Engineer: The target is a cystatin domain-containing protein from Acrobeloides nanus.

Target sequence: MNKRLYALFLFSVFCWYNIFVSGQCSLPGGICNQDPNSTEFQNVLKLALDEFNTKEQKNCDCLYETISVSNVSSQVVAGLLWRFEAVVAPNCDKGVQPQAYNFTVWIKVNGEAPEITWTPA

Starting nanobody, numbered sequentially along the chain: QVKLEESGGGLVQAGRSLRLSCAASEHISSFFLMGWFRQAPGKERESVAVIATTNGRTSYADSVKGRFTISRDNAKKTLYLQMNSLKPEDTAVYYCAAIYLDDPTTTSWGQGTQVTVSS

Predicted structure:
């Protein structure tokens, strides 16, 4: 949805403009929606899943994988800050119910490891 | 690993301009992010300007906003920093940095170029 096309969505989406949450995408440091299928995001997703599996995996032969990914955005700050929601489930344990998490991945340029966190959605 | 080579530093009077260049050994499309960093003696390295290489969006340190401009030339595999209205406080070694698209856990650094701004 284009943030500059307010007139097309006067009734139902008028109050959802990113202006109220943070800076607009066109501004320096603004939040921009991103294509979940992009190569950039897929590399970020791999980082997040690797860290998630490192910390949350209970069976070393059974990896958590994404069922779906949504609400992908990024922000250029002191690095590149990504946010997304992912529904994950282990690929071999059918008894574990899929779980949704909000992920944050901060890729820093200063030589420090990326900061990767998640909270239940 | 990419080789990054900075040039364009030197001694300059306050109020004048310099343009730094950073030549990369690989296409800019290999990276998520490139940027300029600086380190003054006895201080930690700090971010000056960064560019998200896939969509061209930028961010600047507050101390350089409106004076410095980061840009790139993909055909020349070169990152630039245009530094206008230089101040003695801008004196530092300036470093080019890049983060690979396929390995965002490691920052590649150039050797640095000295910028000295005299009053």
């Amino acid at each position: 949805m284009n943030k500059r096309l307010y007139a097309l969505f006067l009734f139902s989406v008028f109050c959802w403009y990113n202006i109220f949450v943070s800076g607009q995408c066109s501004l320096p440091g603004g939040i921009c929606n991103q294509d979940p299928n992009s190569t950039e995001f897929q590399n970020v997703l791999k980082l997040a899943l690797d860290e998630f599996n490192t910390k949350e995996q209970k069976n070393c032969d059974c990896l958590y994988e994404t069922i779906s990914v949504s609400n992908v955005s990024s922000q250029v700050v002191a690095g590149l800050l990504w946010r997304f929601e992912a529904v994950v489930a282990p690929n071999c344990d059918k008894g574990v119910q899929p779980q949704a998490y909000n992920f944050t991945v901060w890729i820093k340029v200063n030589g420090e490891a990326p900061e990767i966190t998640w909270t239940p959605a | 690993q990419v080789k990054l080579e900075e040039s364009g530093g030197g001694l300059v009077q306050a109020g004048r301009s310099l343009r730094l260049s950073c030549a990369a050994s690989e296409h800019i499309s290999s990276f998520f992010l490139m940027g300029w960093f600086r380190q003054a003696p006895g201080k930690e390295r700090e971010s000056v300007a960064v560019i998200a290489t896939t969509n061209g969006r930028t961010s600047y340190a507050d101390s350089v906003k409106g004076r410095f401009t980061i840009s790139r030339d993909n055909a020349k595999k070169t990152l630039y920093l245009q530094m206008n209205s230089l101040k003695p406080e801008d004196t530092a070694v300036y470093y080019c940095a890049a983060i690979y698209l396929d390995d965002p856990t490691t920052t590649s650094w150039g050797q640095g170029t000295q910028v000295t701004v005299s009053s």

Analyst: The structures and binding effects, however plausible, are all computed rather than measured.

Engineer: Does T54W, in the binder's CDR2, gain or lose affinity?

Analyst: It gains predicted affinity and becomes the parent, the design that later swaps build on. The starting design has no reliable pose, whereas W54 lies against the target's E40, L80 and W82 and hydrogen bonds to its Q34. The broad indole ring probably anchors the binder by covering nonpolar surface that threonine cannot.

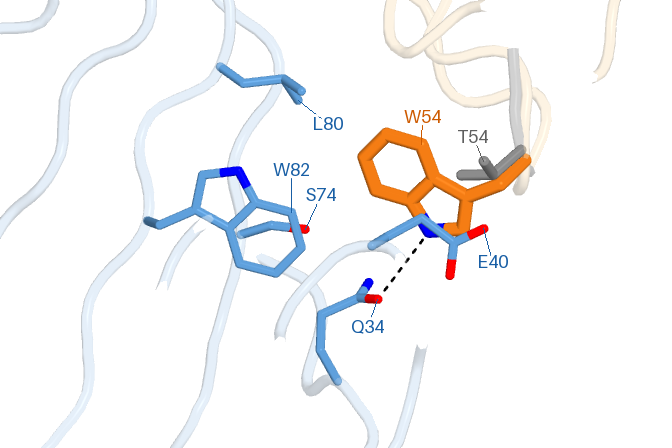
T54W near target Q34, E40, L80 and W82, with the old side chain gray, the new one orange and target residues blue. Throughout, dashed lines are the polar contacts of just the one model drawn; some don't hold up in repeat predictions, and the text doesn't count them.

Engineer: Would you expect F32S, in CDR1, to destabilise the complex?

Analyst: No, predicted stability stays about the same, and the parent stands. F32 rests on the target's E40, V44, L80 and I107, while serine only grazes L80. The contacts don't explain why losing so much packing costs so little.

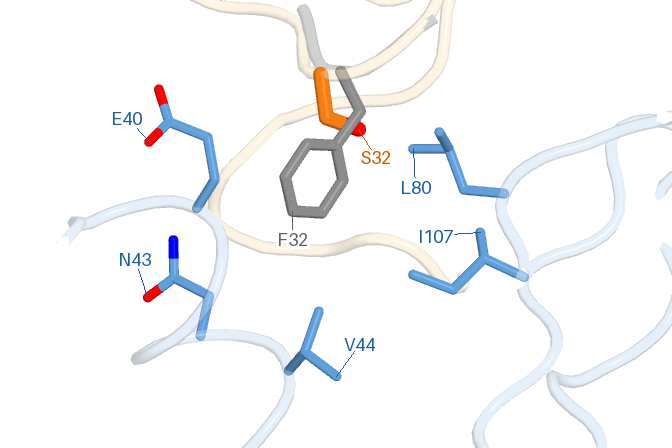
F32S beside target E40, V44, L80 and I107.

Engineer: Does binding get worse or better with L33Q/L101D?

Analyst: Far worse, by the prediction, and no reliable pose remains. In the parent, CDR1's L33 sits against the target's G79, L80 and V109. CDR3's L101 leans on target E40 and has a backbone hydrogen bond with N43. Glutamine may suit the greasy patch poorly, and aspartate may repel E40, but this step cannot separate the two.

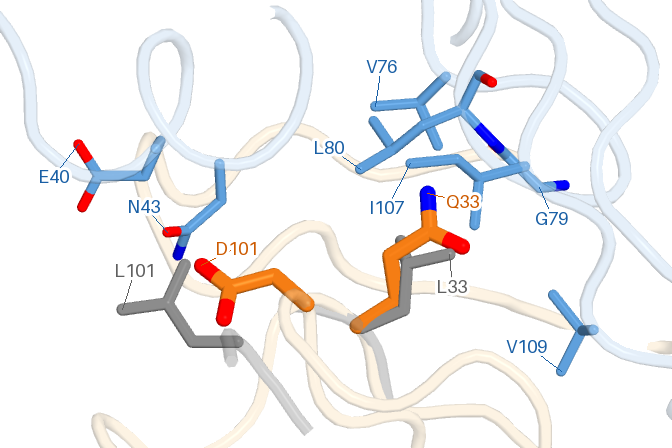
L33Q/L101D laid onto the earlier design's pose, near target E40, N43, L80 and V109.

Engineer: Is affinity lost or gained with L33F/I99R?

Analyst: The predicted loss is large, and the binder has no dependable placement. Both L33 and CDR3's I99 normally touch the target's V109. A rigid ring may crowd that spot, or arginine may bring charge onto a nonpolar surface.

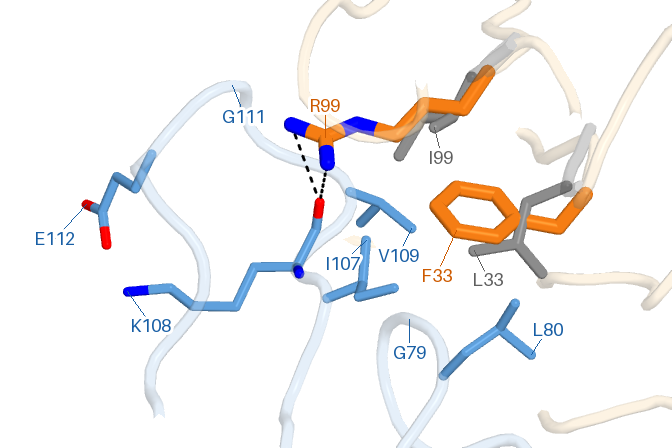
L33F/I99R near target G79, L80, I107 and V109.

Engineer: Should L33K/P104M destabilise the complex?

Analyst: Yes, severely in the prediction, which again settles on no pose. Lysine puts a charge where L33 meets the target's L80 and V109, a plausible penalty. But methionine also replaces CDR3's P104, which lies against target L47 and I107, so the blame is uncertain.

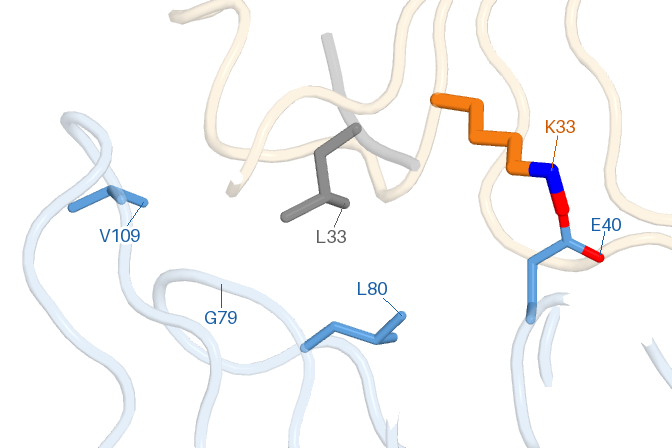
L33K near target G79, L80 and V109.

Engineer: Is binding better or worse with V50N/R57I, both in CDR2?

Analyst: Most likely neither, so the parent stays. V50 touches the target's V76, while N50 hydrogen bonds to the backbone of V77. R57 contacts target C25 and C32 and bonds to the C25 backbone. Isoleucine gives up that bond but adds contact with S26 and V76. The gains and losses may simply cancel.

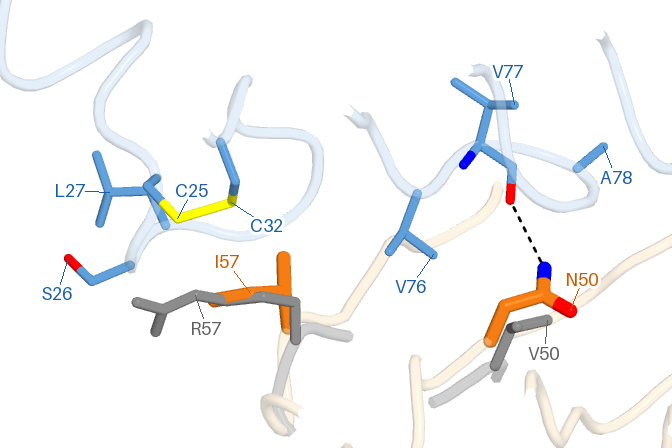
V50N/R57I among target C25, S26, C32, V76 and V77.

Engineer: Does D103N, in CDR3, gain or lose affinity against the parent?

Analyst: Neither is predicted, and the swap is not kept. Aspartate and asparagine both lack lasting contact with the target here, which probably explains why removing the charge matters little.

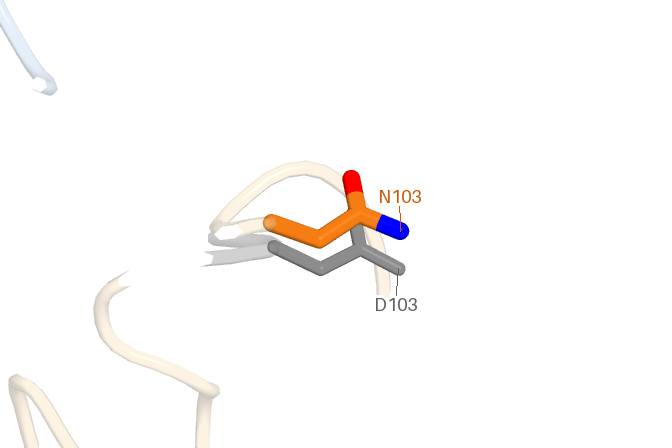
D103N, with no target residue close enough to draw.

Engineer: Would L33Q/R57Y make the complex less stable?

Analyst: Yes, it is predicted to be much less stable, with no trustworthy pose. Glutamine again replaces the leucine facing the target's L80 and V109, and tyrosine replaces the arginine bonded to its C25 backbone. Every variant so far that alters L33 loses the pose, which suggests a sensitive position, though each carries a second swap.

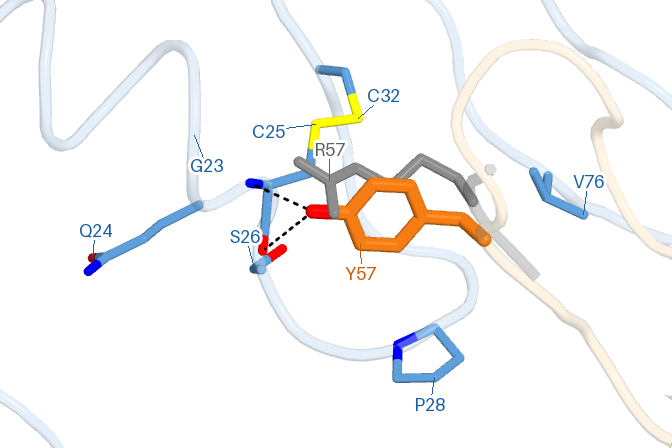
R57Y near target C25, S26, C32 and V76.

Engineer: Does N55D/P104L make binding worse or better?

Analyst: Predicted binding is far better, and this becomes the parent. L104 keeps proline's contacts with the target's L47 and I107 and extends to N43 and V44 on its helix. In CDR2, residue 55 only brushes target Q34 before and after. Leucine filling a largely nonpolar patch is the likelier cause, though neither swap is tested alone.

Other contacts shift too. The binder's F32 reaches target W82, F37 reaches N110 and V50 reaches A78, while W54 loses its bond to Q34 and S59 its contact with V77.

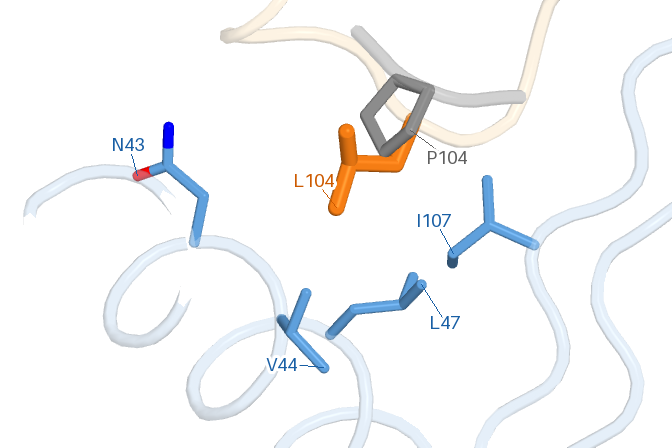
P104L against target N43, V44, L47 and I107.

Engineer: What about R57Y/D102Q: is affinity gained or lost?

Analyst: A great deal is lost, the prediction says. In this parent, R57 lies along the target's C32 and V76 and hydrogen bonds to both the side chain and backbone of S74. Tyrosine touches C25 and C32 but makes neither bond. CDR3's residue 102 only skims target N43 either way, so I suspect the lost arginine, without being able to clear D102Q.

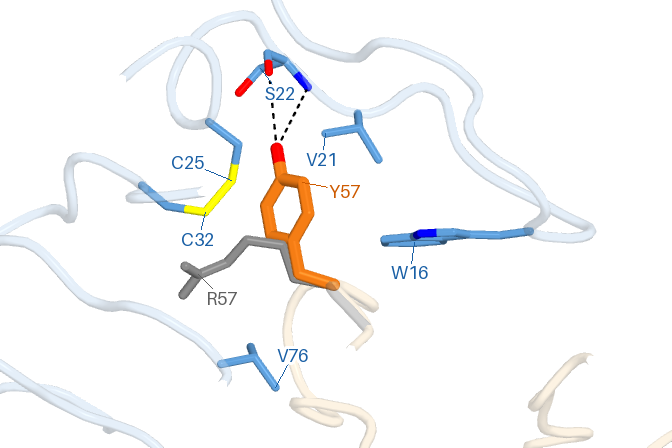
R57Y with the old binder laid onto the new pose, near target C25, C32 and V76.

Engineer: Would you expect L33V/D103N to destabilise the complex?

Analyst: No, the complex is likely stabilised, and both swaps carry forward. L33 in this parent touches the target's G79 and L80, whereas V33 touches L80 and V109. The binder's A52 also gains contact with L80. Residue 103 stays away from the target, and D103N alone made little difference on an earlier parent, so valine probably deserves the credit. It stays nonpolar, and its smaller size may allow closer seating.

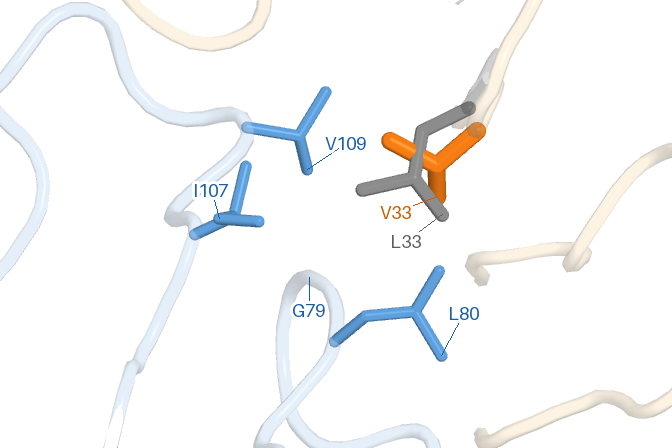
L33V beside target G79, L80, I107 and V109.

Engineer: Is binding worse or better with S59L/I99F?

Analyst: Much worse in the prediction, with no credible pose. CDR2's S59 touches the target's V76 and hydrogen bonds to its backbone, and I99 rests on target V109. Leucine has no hydroxyl to offer, and phenylalanine may be too bulky for isoleucine's place. Either could be responsible.

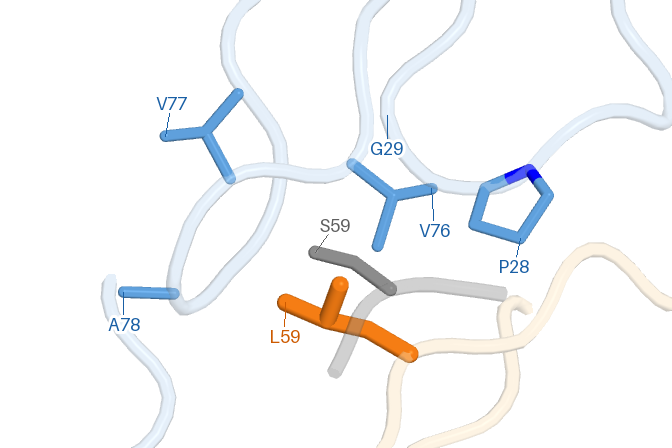
S59L near target P28, G29, V76 and V77.

Engineer: Does A52M, in CDR2, lose or gain affinity?

Analyst: Predicted affinity falls sharply. Methionine keeps alanine's contact with the target's L80 and adds V76, but its neighbours are disturbed. The binder's V50 loses target V76 and A78, and W54 leaves L80 while picking up Q34. The longer side chain seems to act as a wedge where only a small one fits.

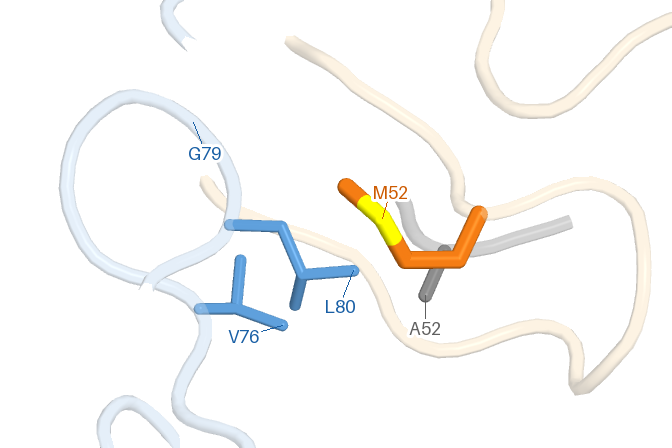
A52M beside target V76, G79 and L80.

Engineer: Would T105I, in CDR3, destabilise the complex?

Analyst: No, stability likely stays about the same, so the parent is unchanged. Isoleucine keeps threonine's contact with the target's P114 and adds L47, while the binder's V50 loses target V109. The extra nonpolar contact brings no evident net benefit.

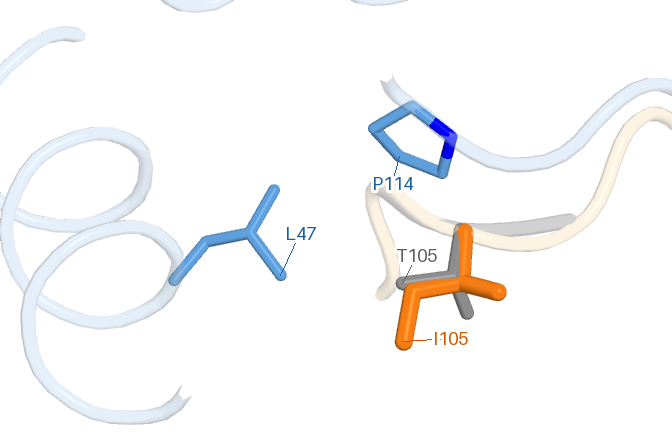
T105I near target L47 and P114.

Engineer: Does binding get better or worse with T58S, in CDR2?

Analyst: Most likely neither, and T58 stays. Both residues hydrogen bond to the target's G29, backbone to backbone, so threonine's methyl group is probably dispensable. The binder's V50 again loses target V109 at little apparent cost.

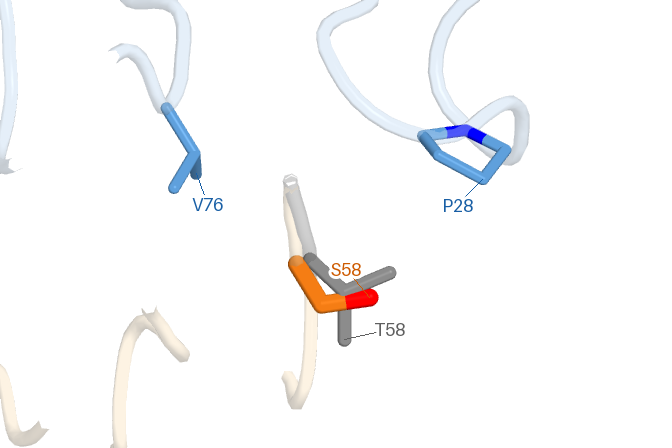
T58S near target P28 and V76.

Engineer: Is affinity gained or lost with W54T/L101I?

Analyst: The prediction is a loss. Threonine touches and hydrogen bonds to the target's E40 but gives up tryptophan's contacts with L80 and W82. I101 keeps target E40 and the backbone bond with N43, but loses T39. Given the step that introduced W54, the missing ring is the likelier cause, though isoleucine may contribute.

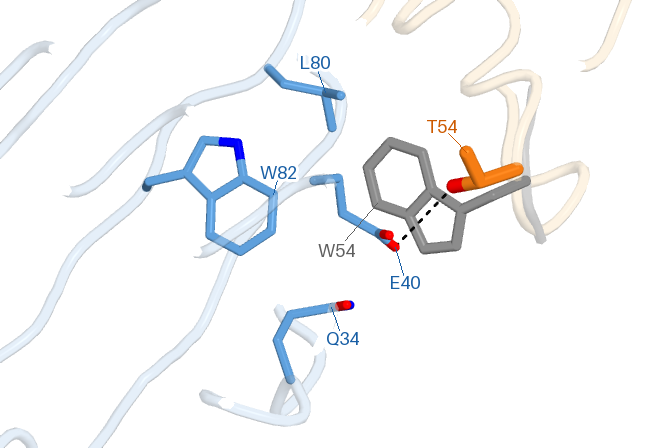
W54T near target Q34, E40, L80 and W82.

Engineer: Should D102G/L104V destabilise the complex?

Analyst: Yes, the predicted destabilisation is large. L104 spans the target's N43, V44, L47 and I107, while valine holds no lasting contact. Residue 102 trades a glancing touch on target N43 for one on L47. The binder's L101 picks up N43 and L47, but F37 loses target N110 and V50 loses A78 and V109. Valine is probably too short, although glycine may also loosen CDR3.

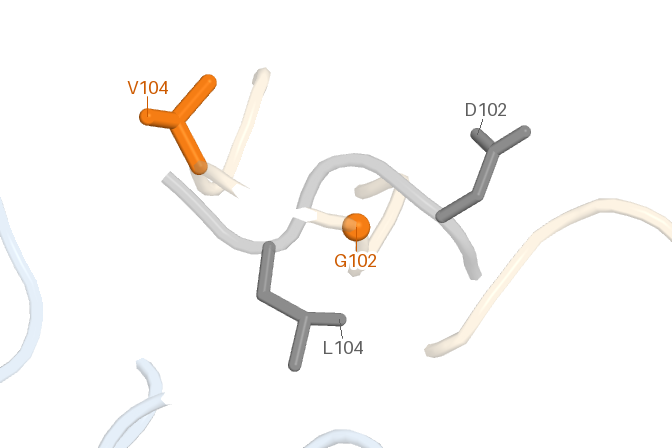
D102G/L104V with the old binder laid onto the new pose and no target residue close enough to draw.

Engineer: Which design comes out best overall?

Analyst: The one carrying L33V/T54W/N55D/D103N/P104L. It is predicted to bind far better than the starting design, and its modelled interface is well defined.

Its sequence: QVKLEESGGGLVQAGRSLRLSCAASEHISSFFVMGWFRQAPGKERESVAVIATWDGRTSYADSVKGRFTISRDNAKKTLYLQMNSLKPEDTAVYYCAAIYLDNLTTTSWGQGTQVTVSS

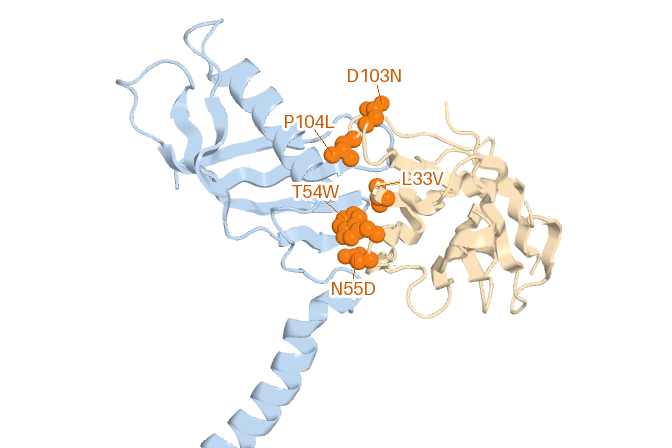
The whole final complex, with the target pale blue, the binder pale orange and the side chains that differ from the start as orange spheres.

Engineer: So what does this target want from a binder?

Analyst: The predictions favor nonpolar side chains sized to each site. Tryptophan at binder position 54 covers the target's L80 and W82, and leucine at 104 reaches V44, L47 and I107. Closer in, compact residues appear to suit: valine at 33 against target L80 and V109, alanine at 52 against L80, and isoleucine at 99 against V109.

Around that core, they favor keeping the binder's R57 and S59, which hydrogen bond to the target's S74 and V76, and L101 against its helix. Binder positions 58, 103 and 105 tolerate the swaps tried, as do 32 and the V50N/R57I pair on an earlier parent.

The clearest thing to avoid is bulk at 52. From paired swaps, and so less certainly, the predictions also disfavor polar, charged or aromatic residues at 33, arginine or phenylalanine at 99, tyrosine at 57, leucine at 59, aspartate at 101, and shorter side chains at 54 or 104.